Scientist: The binder covers a surface of loops, strands and short helices on YjdI, an uncharacterized Escherichia coli O157:H7 protein, where hydrophobic side chains lie among lysines and arginines.

Target: MDQALLDGGYRCYTGEKIDVYFNTAICQHSGNCVRGNGKLFNLKRKPWIMPDEVDVATVVKVIDTCPSGALKYRHK

Starting minibinder: SYRREFFAIGRKYFGDDDDAVSAFDALYPYIERGDERYEREMRELARVYGLTDEREIRDLMRDVREFVERLLR

Predicted complex (target, then binder):
């Protein structure tokens, strides 16, 4: 886990190969980021972010196209 | 601010379940854009995170509708 992100208000959603971090306070600038992939982001399940539902390259692509900084990732 | 009021509604109904509050808070952009799907999405979220008492769901939806009316006024 990346402690600097946790200290910055991000919540970690752990995967086998990649972790996704999400900060709701930052998200207000670009709601479209969490709508970019329904397998990675799905409000009808708990937890709603599941990094292992898509391949790592897809996680990276979705998050890299989000300009707000509300989403970060870390490879394992 | 409106953002903080919306967060407070999430805390009122989901308490210290930070995952539920985070998921609730992720609906704010839908509301800000006027996306009519927010009610359906919010009811489903409530059930996923264990808010199953119909009175509580009704109260949550009322609070959110009142918030939306102020936001979009």
């Amino acid at each position: 886990m990346d402690q600097a992100l946790l200290d910055g208000g991000y919540r970690c959603y752990t995967g086998e190969k990649i972790d996704v971090y999400f900060n709701t306070a930052i998200c207000q600038h670009s709601g479209n980021c969490v709508r970019g992939n329904g397998k990675l982001f799905n409000l009808k399940r708990k937890p709603w972010i599941m990094p292992d539902e898509v391949d790592v390259a897809t996680v990276v692509k979705v998050i890299d196209t989000c300009p707000s900084g509300a989403l970060k990732y870390r490879h394992k | 601010s409106y953002r903080r009021e919306f967060f407070a509604i999430g805390r009122k109904y989901f308490g210290d379940d930070d995952d539920a509050v985070s998921a609730f808070d992720a609906l704010y952009p839908y509301i800000e854009r006027g996306d009519e799907r927010y009610e359906r999405e919010m009811r489903e979220l409530a059930r996923v995170y264990g808010l199953t008492d119909e009175r509580e769901i009704r109260d949550l939806m009322r609070d959110v509708r009142e918030f939306v009316e102020r936001l979009l006024r």

Colleague: Every structure and binding outcome here is computed rather than measured. Each candidate is compared with the current lead, initially the starting design, which has no reliable placement on the target.

Scientist: What does D25N+R37D+V48S do, in helices 2 and 3?

Colleague: Predicted binding is weaker. Neither version docks convincingly, so contacts cannot explain why.

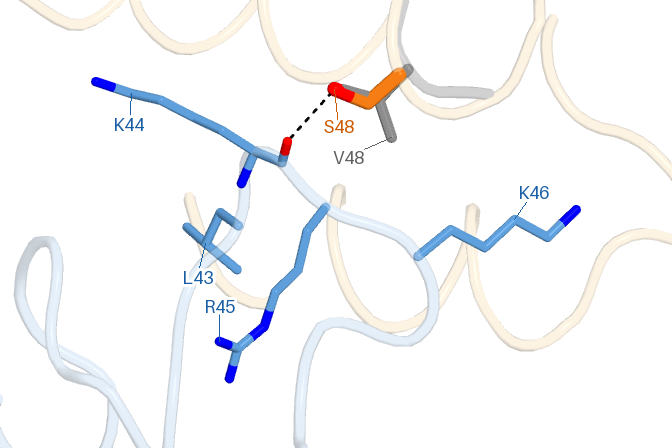
V48S beside target Leu43 to Lys46, with the old side chain gray, the new orange and target residues blue. Dashes in these pictures mark polar contacts in a single prediction; the description keeps to bonds found in a majority of the models.

Scientist: And D17Q+D19S+Y49L, spanning a loop and helices 2 and 3?

Colleague: It reduces predicted binding. Two negative charges and an aromatic ring go, and the placement stays uncertain.

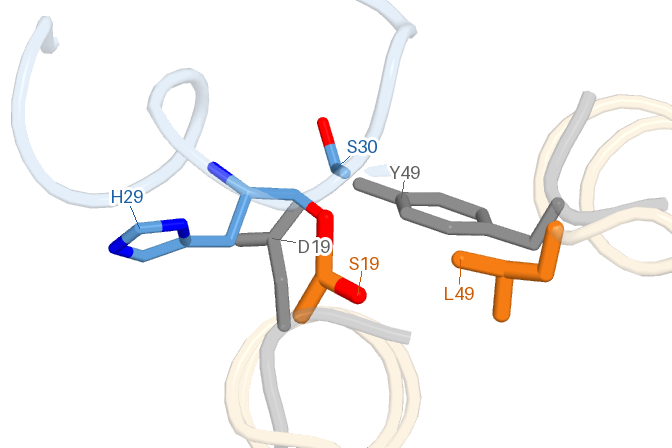
D19S+Y49L near target His29 and Ser30, with the old binder overlaid on the new pose.

Scientist: What about A26W in helix 2?

Colleague: Predicted binding is essentially unchanged. The large ring brings no dependable interface.

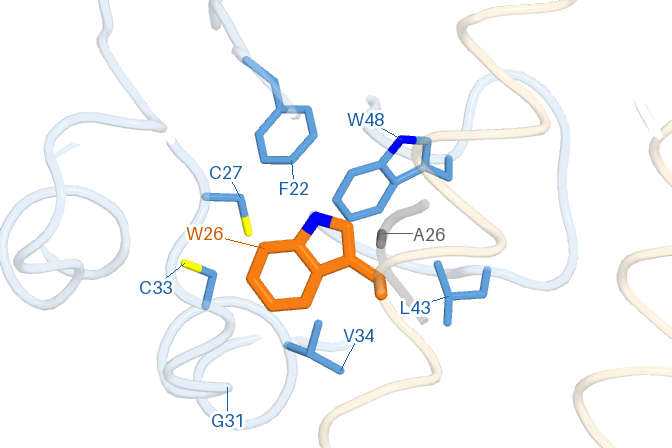
A26W with target Phe22, Val34, Leu43 and Trp48.

Scientist: And P29H+R33D+E44Y, in helices 2 and 3?

Colleague: Predicted binding is reduced, without trustworthy contacts to interpret. The starting design remains the current lead.

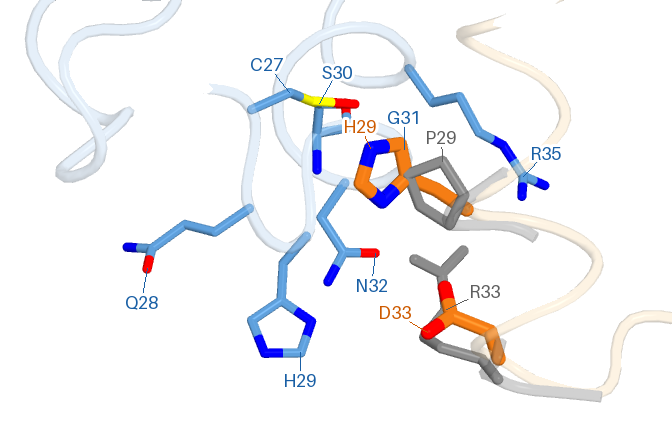
P29H+R33D near target Cys27 to Asn32 and Arg35.

Scientist: How does Y49N in helix 3 fare?

Colleague: Predicted binding is far stronger, and this becomes the current lead. The binder now docks in a defined way, its Asn49 hydrogen-bonding to target Lys46. A small polar amide may suit this charged loop better than a bulky ring.

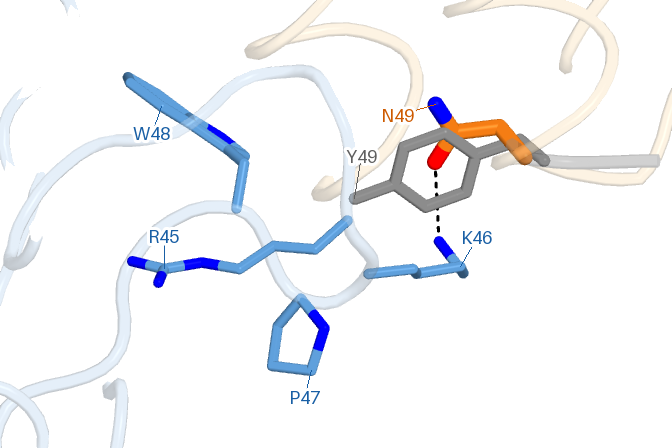
Y49N beside target Arg45 to Trp48.

Scientist: What of E44D+L45M+V48A, all in helix 3?

Colleague: Predicted binding falls sharply. Binder Asp44 gains a salt bridge to target Lys44, but Met45 only grazes target Leu43, where leucine packed, and Ala48 loses target Lys46. Binder Asp19 also loses its hydrogen bond to the target's Trp48 backbone. No single substitution can be blamed.

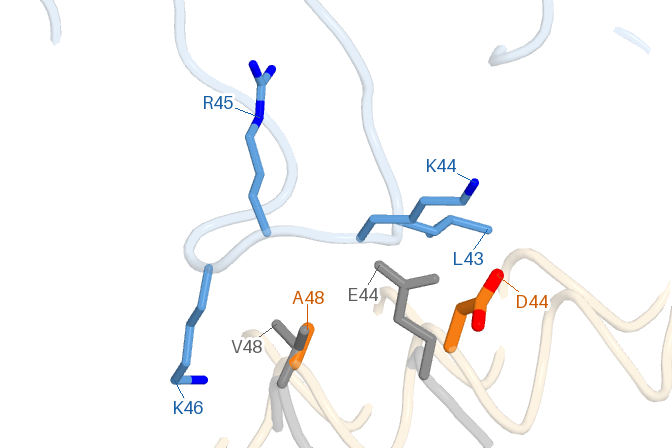
V48A+E44D beside target Leu43 to Lys46.

Scientist: And E44D alone?

Colleague: Predicted binding is about the same, so it is not kept. Aspartate pairs with target Lys44, which glutamate only brushed, while binder Leu45 loses its packing against target Leu43. A new salt bridge need not mean a net gain.

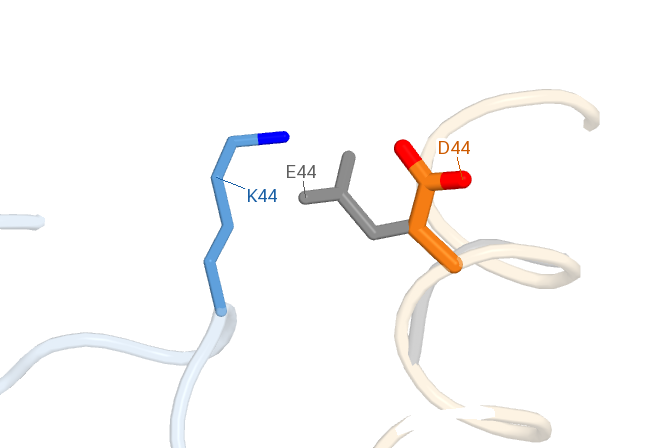
E44D with target Lys44.

Scientist: What happens with D19Q+A23W+V48E, in helices 2 and 3?

Colleague: Predicted binding is much weaker, and the binder shifts. Its Gln19 lacks aspartate's salt bridge to target Lys46 and hydrogen bond to Tyr13. Binder Trp23 meets target Leu43 and Lys44 instead of Trp48, and binder Glu48 hardly reaches the loop that valine lay against. Lost charge and added bulk may both contribute.

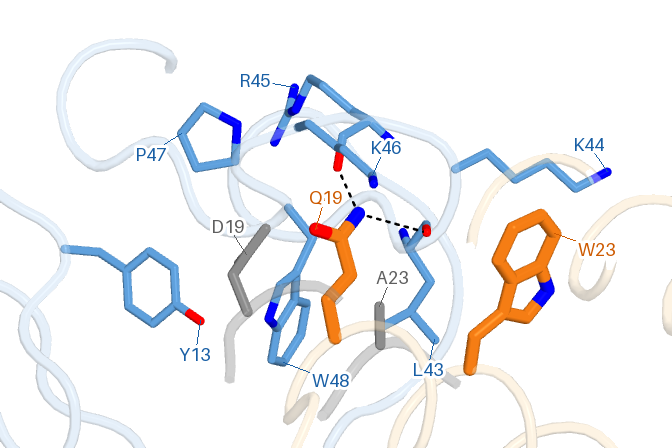
D19Q+A23W with target Tyr13 and Leu43 to Trp48.

Scientist: And A26Y+E41Y+V48W, in the same helices?

Colleague: That greatly reduces predicted binding. Binder Tyr26 adds contacts with target Val34 and Trp48, and binder Trp48 hydrogen-bonds to the target's Lys44 backbone, but binder Tyr41 finds no steady partner. The binder's Asp19 loses contacts with target Tyr13 and Trp48, suggesting that the large rings disturb the fit.

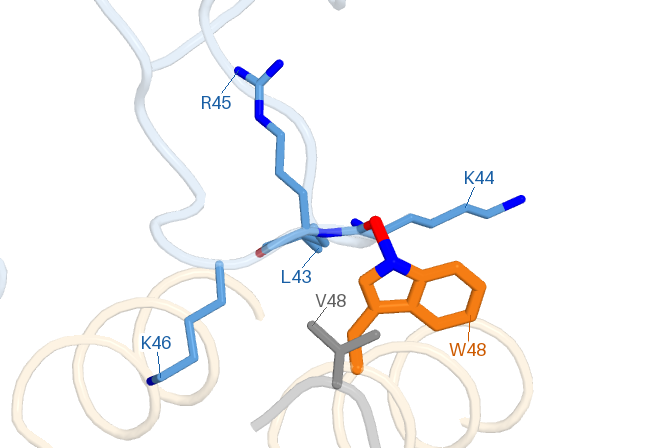
V48W beside target Leu43 to Lys46.

Scientist: How about R3E+A26V+P29G, in helices 1 and 2?

Colleague: Predicted binding improves slightly, making this the current lead. Binder Val26 reaches target Trp48 as well as Leu43, which alanine already touched, while binder Glu3 and Gly29 merely skim target His29. Modest extra hydrophobic bulk plausibly helps, though the substitutions are not separated.

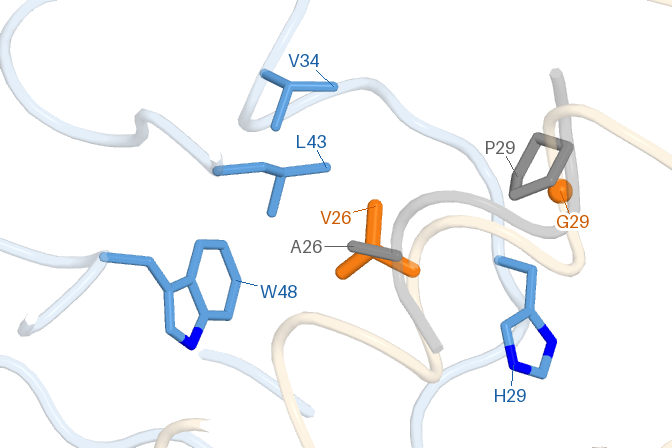
A26V+P29G with target His29, Val34, Leu43 and Trp48.

Scientist: What does Y28H in helix 2 do?

Colleague: It weakens predicted binding. Tyrosine rests against target His29, whereas histidine holds no steady contact, perhaps because its ring is smaller and more polar.

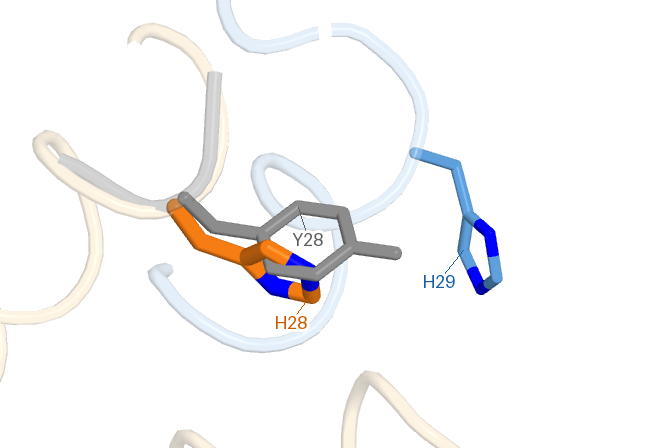
Y28H with target His29.

Scientist: And V26Y+Y28T+N49R, in helices 2 and 3?

Colleague: Predicted binding is far weaker, and the docking becomes unreliable. The replaced valine packed against target Leu43 and Trp48, the tyrosine against His29, and the asparagine bonded to Lys46. Arginine might be repelled by that positive loop, but its share is unknown.

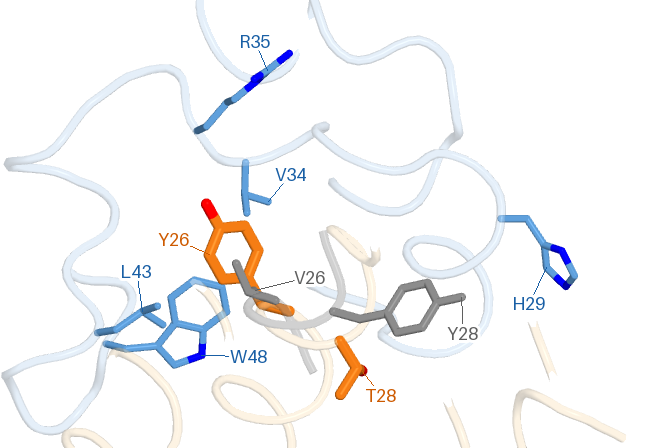
V26Y+Y28T with target His29, Val34, Leu43 and Trp48.

Scientist: What about Y28F+L45M+E69R, in helices 2, 3 and 4?

Colleague: Predicted binding is slightly stronger, and this candidate becomes the current lead. Binder Phe28 still meets target His29, so the hydroxyl seems dispensable. The binder's flexible Met45 settles against target Leu43, which leucine by now only grazed. Binder Arg69 has no steady target partner, and the credit cannot be divided.

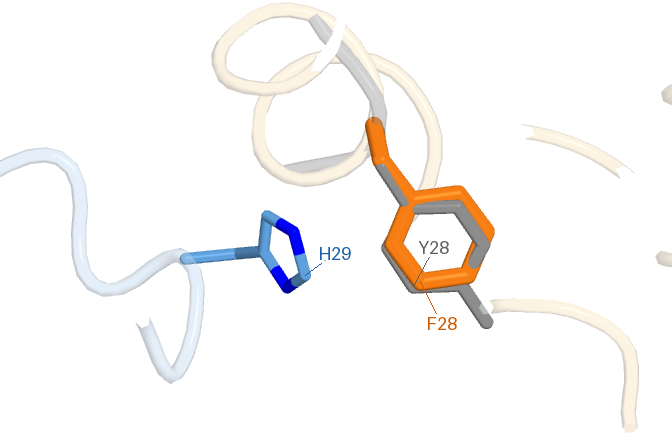
Y28F with target His29.

Scientist: And F7E+F24H+L60F, in helices 1, 2 and 4?

Colleague: Predicted binding is reduced. Binder position 7 trades packing against target Thr24 for a hydrogen bond to Gln28, and binder Phe28 and Tyr30 lose target His29 and Leu43, respectively. Binder positions 24 and 60 stay off the interface, so any effect from them is probably through the fold.

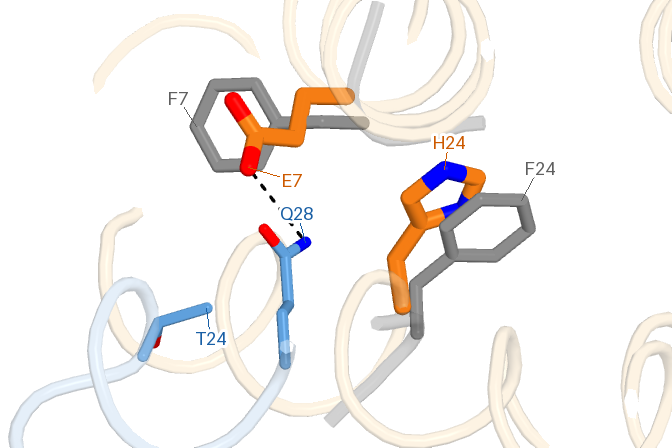
F7E+F24H with target Thr24 and Gln28.

Scientist: How does E3T+A20W+D25L fare, in helices 1 and 2?

Colleague: Predicted binding drops steeply, leaving no credible placement. Binder Glu3 and Ala20 had only marginal contacts, but its Asp25 touched target Thr24 and hydrogen-bonded to His29. Leucine's side chain cannot make that bond, and tryptophan may crowd target Lys46.

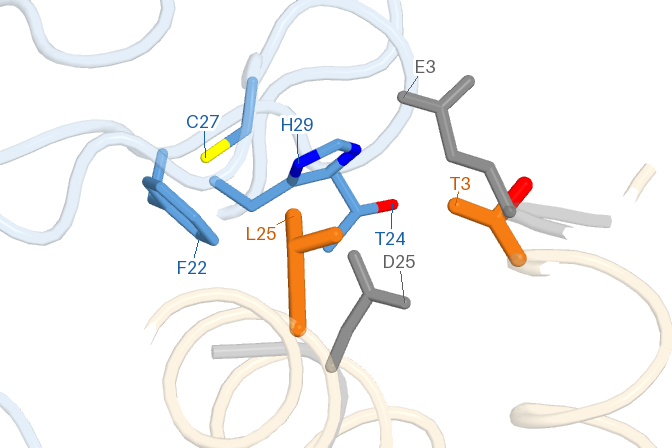
D25L+E3T with target Phe22, Thr24, Cys27 and His29.

Scientist: And F7N+D17R+F28Y, across helices 1 and 2 and their connecting loop?

Colleague: Predicted binding is weaker. Binder Asn7 loses target Thr24, and binder Tyr28 moves from target His29 to Gln28. The salt bridges from binder positions 17 and 19 to target Lys46 both vanish, which suggests that reversing the charge there is costly.

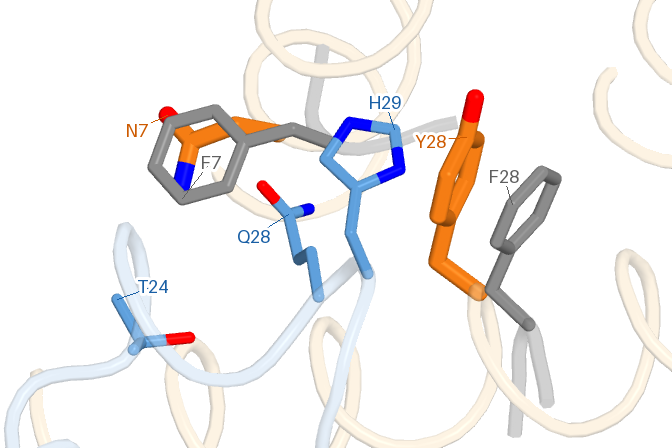
F28Y+F7N with target Thr24, Gln28 and His29.

Scientist: What does V48A in helix 3 do alone?

Colleague: It leaves predicted binding about level, so valine stays. Alanine packs against target Lys44 and Arg45 as valine does. Elsewhere, binder Phe7 and Asp25 lose contacts, perhaps offset by those its Glu3 and Asp18 gain.

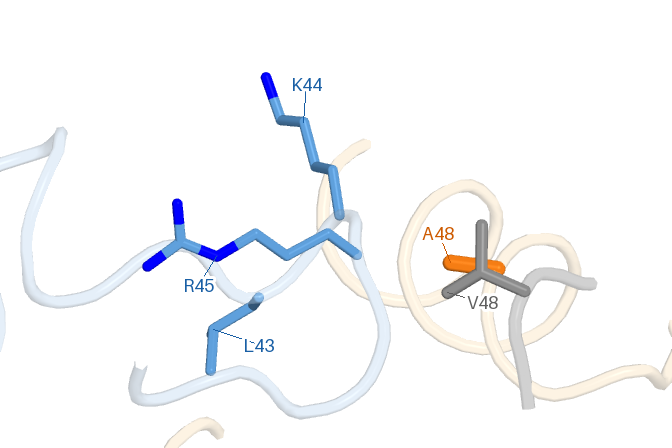
V48A beside target Leu43 to Arg45.

Scientist: Which design is best overall?

Colleague: The one carrying R3E+A26V+Y28F+P29G+L45M+Y49N+E69R. Its modelled interface is confident and its predicted binding far stronger than at the start, with Y49N the largest step.

Final sequence: SYEREFFAIGRKYFGDDDDAVSAFDVLFGYIERGDERYEREMREMARVNGLTDEREIRDLMRDVREFVRRLLR

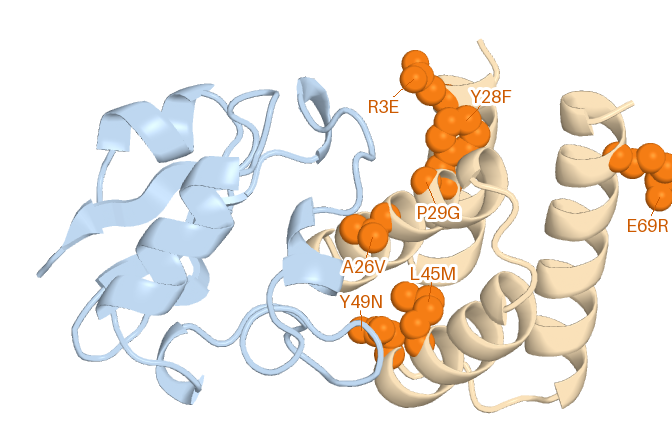
The final complex, with the target pale blue, the binder pale orange and side chains that differ from the start as orange spheres.

Scientist: So what does this target want from a binder?

Colleague: The predictions favor acidic and small polar side chains around the target's positive loop. Binder Asp17, Asp19 and Asn49 engage target Lys46, while binder Glu41 and Glu44 pair with target Lys44. Binder Asp19 also hydrogen-bonds to target Tyr13 and the Trp48 backbone.

They also favor hydrophobic cover for target Val34, Leu43 and Trp48, supplied by the binder's compact Ala23 and Val26 together with its Leu27, Tyr30 and Met45. Binder Ser22 fits against target Phe22 and hydrogen-bonds to Trp48. Target His29 is best matched by phenylalanine or tyrosine at binder position 28, supported by hydrogen bonds from binder Asp25 and Arg33. Valine or alanine serves at binder position 48.

In the binder, the clearest things to avoid are tyrosine at 49 and histidine at 28. The predictions also lean against large rings at 20, 23, 26 and 48, removing the acids at 17, 19 and 25, and polar replacements for Phe7, although that evidence comes from combined substitutions.